Editing a nanobody against a bacterial HicA toxin

The starting design was a nanobody (VHH) of 115 residues, modelled with its first two binding loops, CDR1 and CDR2, against a bacterial addiction module toxin of the HicA family. Every structure and outcome here was computed by a prediction model, with nothing measured in a laboratory.

Target sequence: MPKLPTYKGQEVLQLLLKNGFYIHHQRGSHARLFHKQRSELRVTIPIHNKDLPERTLRYILKQADISEDEFRDLLGK

Starting nanobody: QLQLVESGGGLVQAGGSMRLSCAASRNIRLFVTGWHRQAPGKQRELVAKILYVNLDYADSVKGRFTISRDNTKNTVYLQMNSLKVEDTAVYYCAAYDRKTEETYWGQGTQVTVSS

Co-folded model of the target and the binder:
Amino acid sequence: MPKLPTYKGQEVLQLLLKNGFYIHHQRGSHARLFHKQRSELRVTIPIHNKDLPERTLRYILKQADISEDEFRDLLGK
Amino acid sequence: QLQLVESGGGLVQAGGSMRLSCAASRNIRLFVTGWHRQAPGKQRELVAKILYVNLDYADSVKGRFTISRDNTKNTVYLQMNSLKVEDTAVYYCAAYDRKTEETYWGQGTQVTVSS
Repeated sequence: MPKLPTYKGQEVLQLLLKNGFYIHHQRGSHARLFHKQRSELRVTIPIHNKDLPERTLRYILKQADISEDEFRDLLGK
Repeated sequence: QLQLVESGGGLVQAGGSMRLSCAASRNIRLFVTGWHRQAPGKQRELVAKILYVNLDYADSVKGRFTISRDNTKNTVYLQMNSLKVEDTAVYYCAAYDRKTEETYWGQGTQVTVSS
């Protein structure tokens, strides 16, 4: 499995917002996102502008129902 | 390349339901995949499509049709509920490769809605 690039929480947040997610509410250092068309999707993402650990990024993508391949494609890689 | 095979069409009464399937010969997760239809004397029109996590529907089918995908089976589905006579058409599965800008089409399946 190829290693995922390093991304900041804000960068991942912006990608999700462009793909049908919206901020439902913010709780401390994390935002809770829902999807406009997929009501079952719930994503929690750190809002600090620091690199996300790889494990955290994978968990966020799983919550968003975005595969690693789809994520790379969305980023143009 | 990529082969698409539709199934599930047929005759159904107005108000009824029908589920179309489109089996792909390989993984289609990165394709823009979906369904188009062509009624007699009309141009082919988009019905529904999937791109990543996003879904898109024609206004005429919103709330009645649901597109879904099973990536383990390389299959795209169209669940059609509350069918109307105006839904009568040949339904085509399509997959668009954004890298090559090529569109692959199935052979089509007839859906006929009788009143």

Residues are numbered sequentially along each chain, without an antibody numbering scheme. In the binder's CDR2, Tyr52 lay against a target helix, Val53 met target Phe21 and His35, Asn54 hydrogen-bonded to target Asn19 and His35, and Leu55 made a backbone hydrogen bond to target Gln37. In CDR1, Leu30 rested on target Asp69 and Glu70, while Arg29 hydrogen-bonded to target Ser67 and formed a salt bridge with Glu70. The binder's framework residue Arg69 paired with the same glutamate. Each variant was built on the best design so far, called the template.

The first variant changed leucine 51 to valine and tyrosine 52 to isoleucine, both in CDR2. Leu51 had no steady contact with the target, whereas Tyr52 touched target Glu70, Asp73 and Leu74 and hydrogen-bonded to Asp73. The pair was predicted to be beneficial, and this variant became the template. Val51 also stayed off the target. Ile52 kept Glu70 and Leu74, gave up Asp73 and reached target Ile66, while binder Arg29 lost its hydrogen bond to Ser67. A compact aliphatic side chain may suit the nonpolar Ile66 and Leu74 better than a ring does, although the two edits were not separated.

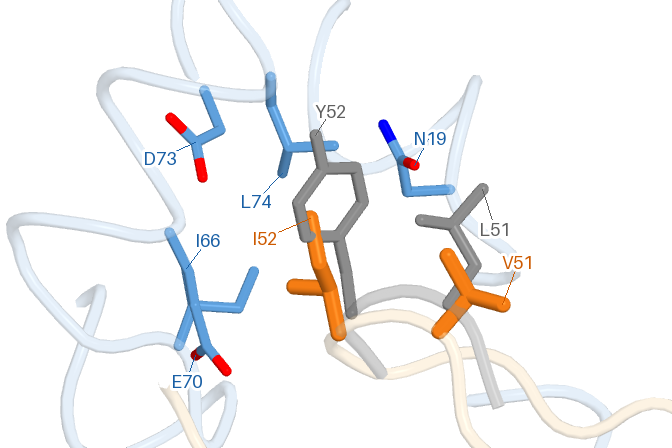
Tyrosine 52 to isoleucine and leucine 51 to valine, with old side chains in gray, new ones in orange, and target residues including Ile66, Glu70, Asp73 and Leu74 in blue. Throughout, dashed lines are the polar contacts of just the one model drawn; the text goes by what most predictions agree on, which may be fewer bonds.

The next variant combined leucine 30 to glycine, isoleucine 52 to phenylalanine and asparagine 54 to serine. In the template, Leu30 no longer had a lasting contact, Ile52 sat against target Ile66, Glu70 and Leu74, and Asn54 touched target Asn19 and hydrogen-bonded to His35. The variant scored far below the template. It could not be placed on the target with confidence, so there were no new contacts to read. A looser CDR1, a bulkier residue at 52 or a shorter reach at 54 could each have contributed.

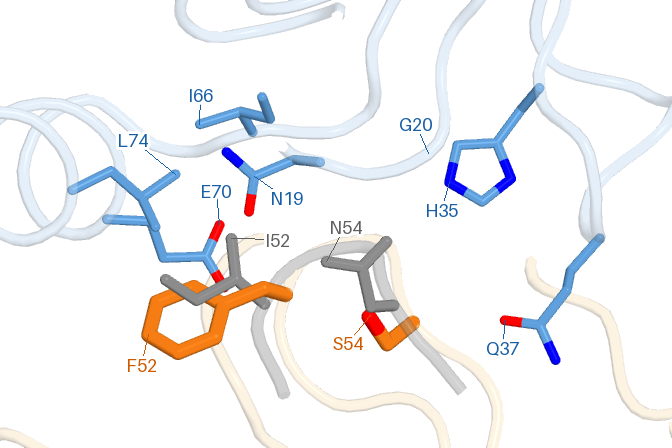
Isoleucine 52 to phenylalanine and asparagine 54 to serine, with target Asn19, His35, Ile66, Glu70 and Leu74.

Valine 53 to isoleucine was then tried alone. Val53, in the middle of CDR2, nestled against target Phe21, His35 and Ile66. The edit was predicted to be strongly deleterious, and no reliable complex emerged. Isoleucine is only one carbon larger than valine, which suggests that the loop, with the neighbors it had in this template, could not easily accommodate extra bulk there.

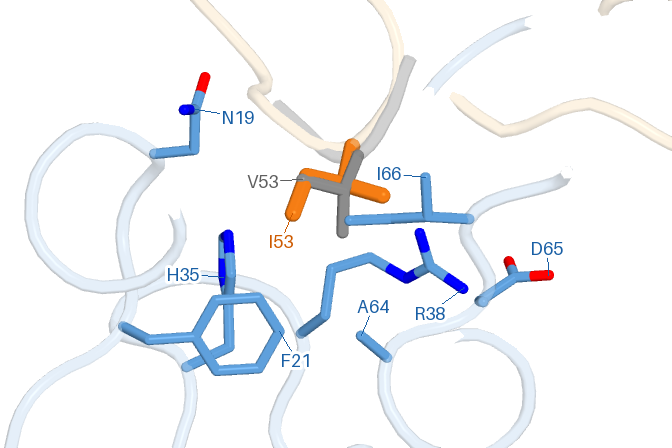
Valine 53 to isoleucine, shown with target Asn19, Phe21, His35 and Ile66.

Further along the loop, another variant changed leucine 55 to glutamine. Besides its backbone hydrogen bond to target Gln37, Leu55 leaned on Gln37 and Arg38. This variant scored below the template, and its position on the target was uncertain. Glutamine can make the same backbone bond, so the side chain was the likely cause. Leucine may cover the carbon-rich stems of those target residues better than a polar amide can.

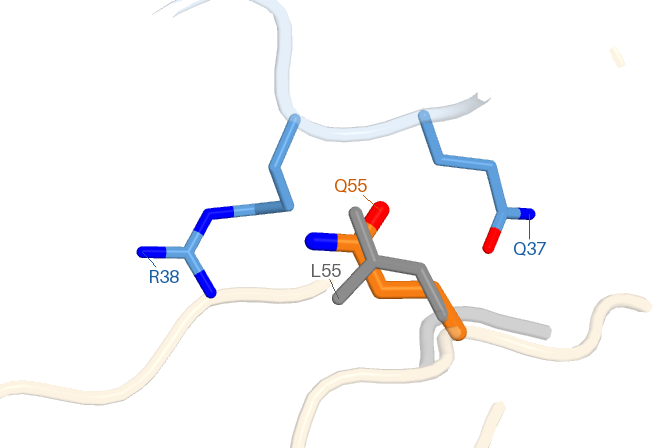
Leucine 55 to glutamine beside target Gln37 and Arg38.

Isoleucine 52 to phenylalanine was next made by itself, replacing the side chain that contacted target Ile66, Glu70 and Leu74. It was predicted to be deleterious. Phe52 touched Glu70, Asp73 and Leu74, much as the original tyrosine had, and missed Ile66. Both residues are hydrophobic, so the difference probably lay in shape, with a branched chain fitting this surface better than a flat ring.

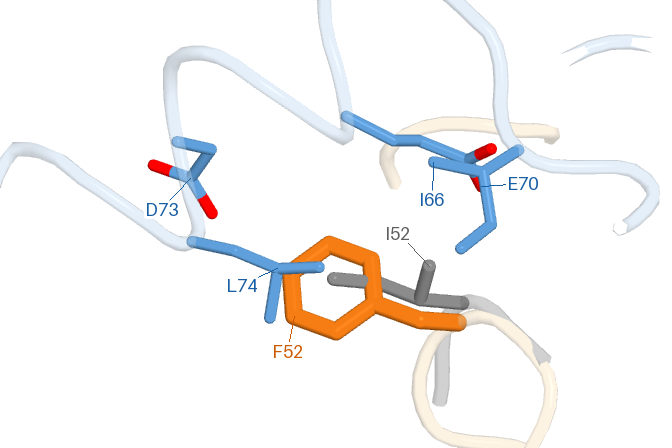
Isoleucine 52 to phenylalanine, with target Ile66, Glu70, Asp73 and Leu74.

Arginine 29 to glutamine was paired with asparagine 54 to threonine. In the template, Arg29 lay along target Asp65, Ser67 and Glu70, forming salt bridges with both acids and a hydrogen bond to the Asp65 backbone. Asn54 still engaged target Asn19 and His35. The pair scored far below the template and gave no trustworthy binding pose. Glutamine cannot replace the positive charge of arginine, a plausible cost beside an acidic patch, but the threonine may have shared the blame.

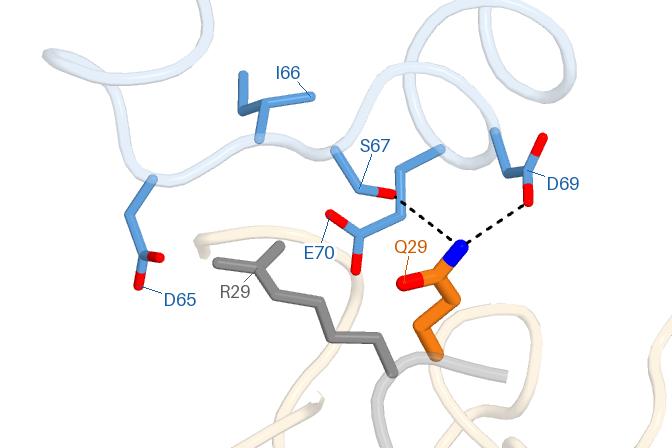
Arginine 29 to glutamine, with target Asp65, Ser67, Asp69 and Glu70.

Three edits followed together: arginine 29 to asparagine, isoleucine 52 to methionine and asparagine 54 to tryptophan. The old residues had supplied, respectively, the salt bridges to target Asp65 and Glu70, the nonpolar contact with Ile66 and Leu74, and the hydrogen bond to His35. The combination was predicted to be strongly deleterious. The model found no convincing placement, and with charge, flexibility and size all altered, the loss could not be assigned to one edit.

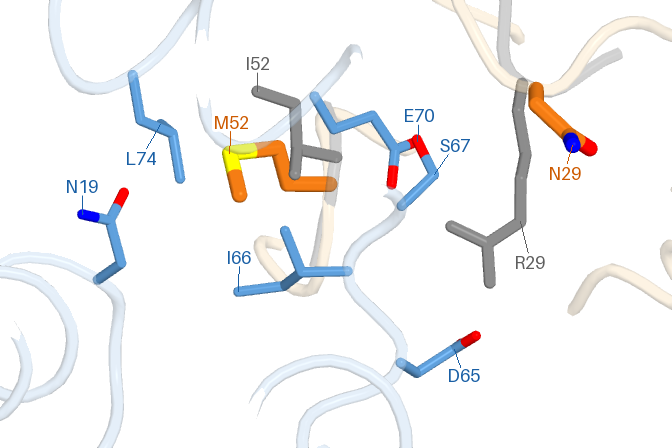
Isoleucine 52 to methionine and arginine 29 to asparagine, laid onto the template's pose, with target Asp65, Ile66, Glu70 and Leu74.

A related variant joined arginine 29 to asparagine with asparagine 54 to tyrosine, again replacing the partner of target Asp65 and Glu70 and the partner of target Asn19 and His35. It was predicted to be about neutral, and the template was kept. Asn29 touched target Ser67 and hydrogen-bonded to Asp69, while Tyr54 spread over Asn19, His35 and Gln37. New hydrogen bonds linked binder Asn27 to target Asp69, the binder's Val53 backbone to target Arg38, and binder Arg69 to the target's Asp65 backbone. Meanwhile, binder Ile52 and Val53 both left Ile66, and Ile52 also left Glu70. The gains apparently offset the losses, so Arg29 could be spared in this rearranged interface.

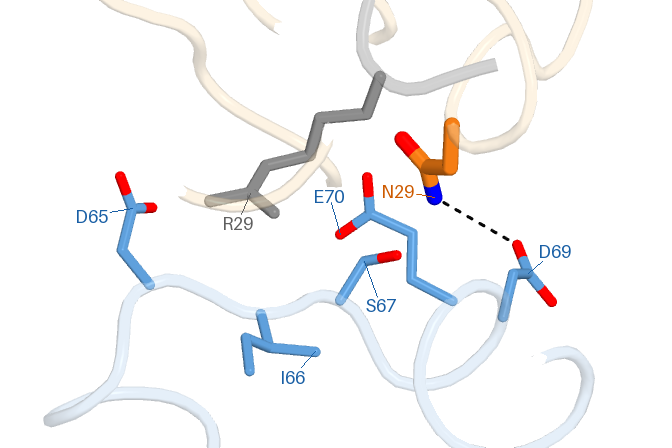
Arginine 29 to asparagine, with target Asp65, Ser67, Asp69 and Glu70.

The following variant carried valine 53 to isoleucine, asparagine 54 to leucine and, in CDR3, glutamate 101 to glycine. Val53 had touched target Phe21, His35 and Ile66, Asn54 had touched Asn19 and His35, and Glu101 had no stable partner. The variant scored above the template and replaced it, carrying all three edits forward. Ile53 kept the valine's contacts, added target Asn19 and Leu41, and hydrogen-bonded through its backbone to His35. Leu54 rested on Asn19, Gly101 stayed clear of the target, and binder Leu55 lost touch with Arg38. Since Ile53 alone had been strongly deleterious, its effect evidently depended on one or both companions. Perhaps removing the bond between Asn54 and His35 let the loop settle differently and make room for isoleucine.

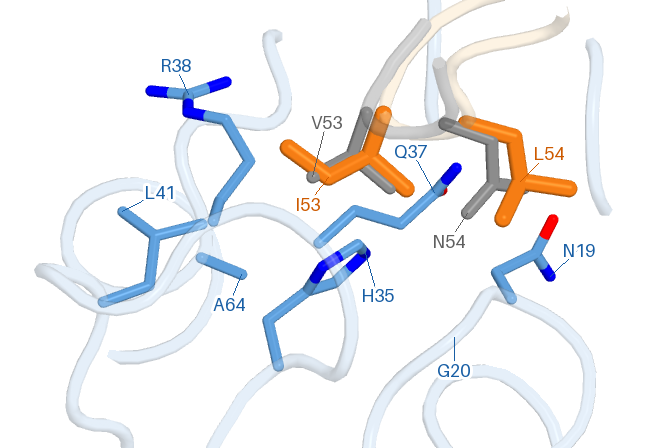
Valine 53 to isoleucine and asparagine 54 to leucine, with target Asn19, His35, Gln37 and Leu41.

On this template, the next edit was tyrosine 96 to lysine, at a CDR3 position with no consistent target contact. It was predicted to be beneficial and was carried into the new template. Lys96 made no steady contact either, so the contacts do not explain the gain. An effect on CDR3 shape, or a longer-range attraction to the target's acidic helix, is only a possibility.

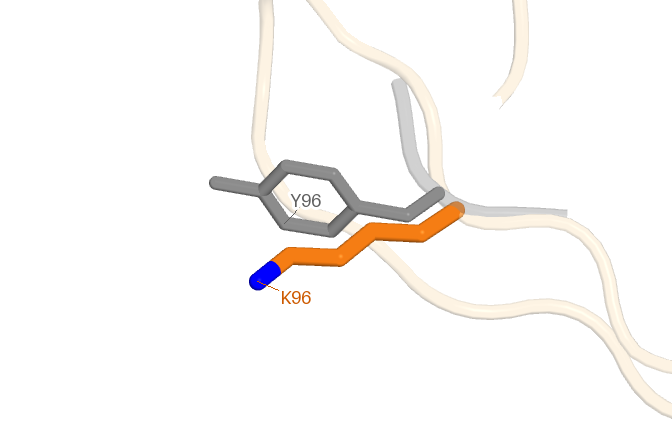
Tyrosine 96 to lysine, with no target residue near enough to be drawn.

Arginine 29 to tyrosine came next. Arg29 still formed salt bridges with target Asp65 and Glu70 and hydrogen-bonded to the Asp65 backbone. The variant scored far below the template, with no dependable pose. This single edit tied the loss to position 29, probably because a neutral, rigid ring could not reproduce the charge and reach of arginine.

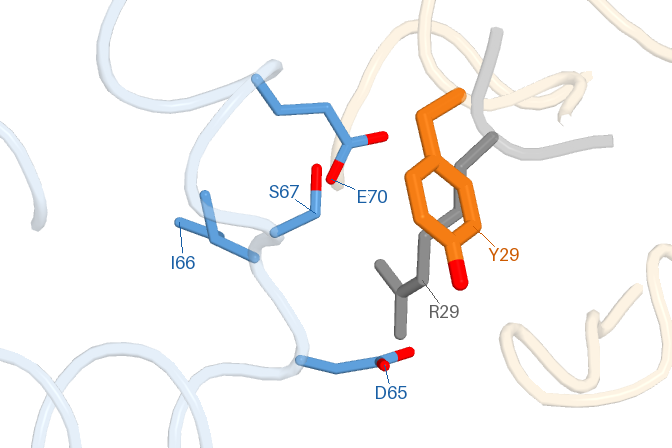
Arginine 29 to tyrosine, with target Asp65, Ile66, Ser67 and Glu70.

Isoleucine 52 to phenylalanine was then made in the current template, where Ile52 contacted target Glu70 and Leu74. Here it was predicted to be strongly deleterious, and the nanobody could not be positioned reliably. The ring had now been disfavored in two backgrounds, which strengthened the inference that this site was selective for shape.

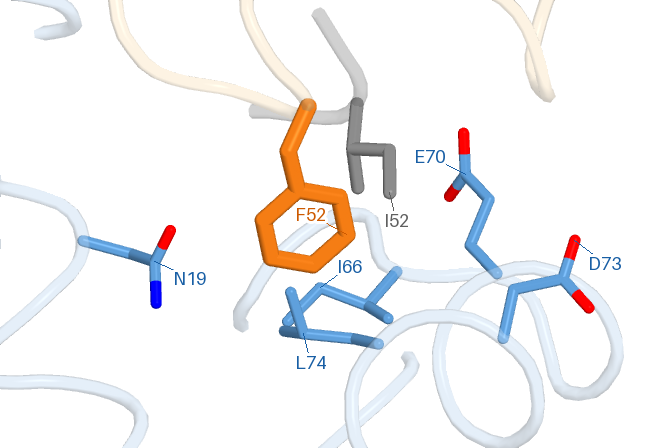
Isoleucine 52 to phenylalanine, with target Asn19, Ile66, Glu70, Asp73 and Leu74.

Another variant changed leucine 54 to valine, shortening the side chain that lay on target Asn19. The edit was predicted to be roughly neutral, and the template retained leucine. Val54 also rested on Asn19, so a smaller nonpolar residue seemed able to do the same job.

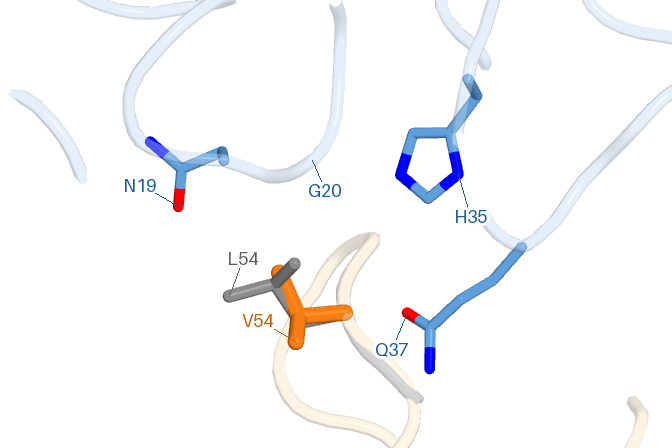
Leucine 54 to valine, with target Asn19, Gly20, His35 and Gln37.

Isoleucine 52 to lysine put a positive charge where the old residue had met target Glu70 and Leu74. The result scored far below the template, and no confident arrangement of the two proteins was found. Although target Glu70 and Asp73 were nearby, the role of position 52 was probably nonpolar packing, for which a flexible, charged side chain was a poor substitute.

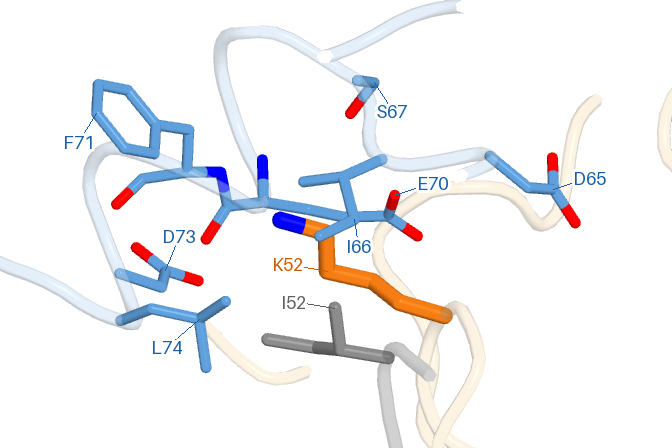
Isoleucine 52 to lysine, laid onto the template's pose, with target Ile66, Glu70, Phe71, Asp73 and Leu74.

Leucine 54 to serine placed a small polar residue at the contact with target Asn19. This edit was predicted to be deleterious. Ser54 only grazed target Asn19 and Gln37, and the neighboring binder residue Ile53 lost its contact with target Leu41. Taken with the valine result, this suggests that some nonpolar bulk at 54 both covered Asn19 and helped hold Ile53 in place.

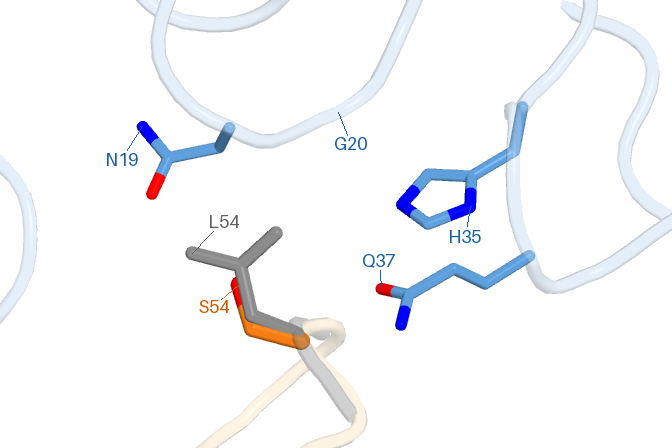
Leucine 54 to serine, with target Asn19, Gly20, His35 and Gln37.

Arginine 29 to serine shortened the CDR1 residue that paired with target Asp65 and Glu70. The variant scored far below the template and yielded no credible complex. Serine is uncharged and probably too short to span those acids, and no accompanying edit was present to compensate.

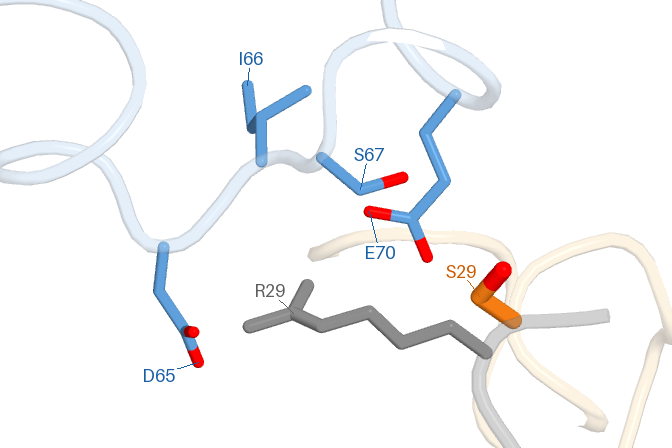
Arginine 29 to serine, with target Asp65, Ile66, Ser67 and Glu70.

The best design overall was the template carrying Val51, Ile52, Ile53, Leu54, Lys96 and Gly101. It scored far above the starting design, and its interface was predicted with confidence. Alongside the CDR1, CDR2 and framework contacts, CDR3 took part: binder Arg98 lay against target Glu70, and both Arg98 and Lys99 formed salt bridges with target Asp73.

Final nanobody: QLQLVESGGGLVQAGGSMRLSCAASRNIRLFVTGWHRQAPGKQRELVAKIVIILLDYADSVKGRFTISRDNTKNTVYLQMNSLKVEDTAVYYCAAKDRKTGETYWGQGTQVTVSS

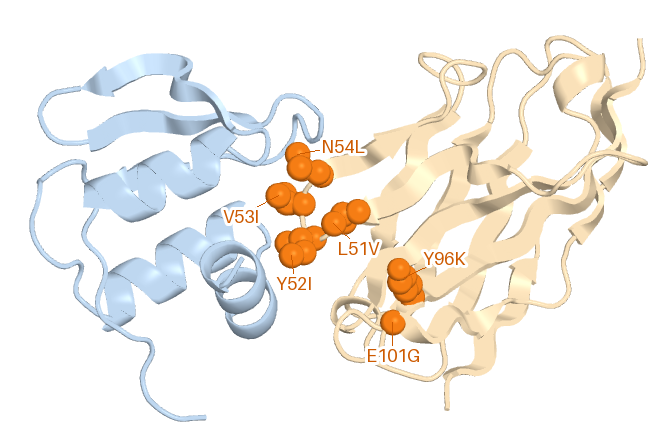
The whole final complex, with the target in pale blue, the binder in pale orange, and side chains that differ from the start as orange spheres.

Against this target, the predictions favored an aliphatic CDR2 flanked by positive charge. Binder position 52 did best with isoleucine against target Glu70 and Leu74. Isoleucine at 53 covered target Asn19, Phe21, Leu41 and Ile66, but was favored only when it arrived with Leu54 and Gly101. Leucine or valine served at 54 against target Asn19, and leucine was preferred at 55, with backbone hydrogen bonds from 53 and 55 fastening the loop to target His35 and Gln37. The target's acidic Asp65, Glu70 and Asp73 were met by binder Arg29, Arg69, Arg98 and Lys99, of which only Arg29 was tested by editing. Lysine at 96 helped without a steady contact.

The predictions argued against phenylalanine or lysine at 52, enlarging Val53 on its own, serine at 54 and glutamine at 55. They also favored keeping Arg29, whose removal was tolerated only when Asn29 came with Tyr54 and a different set of hydrogen bonds formed.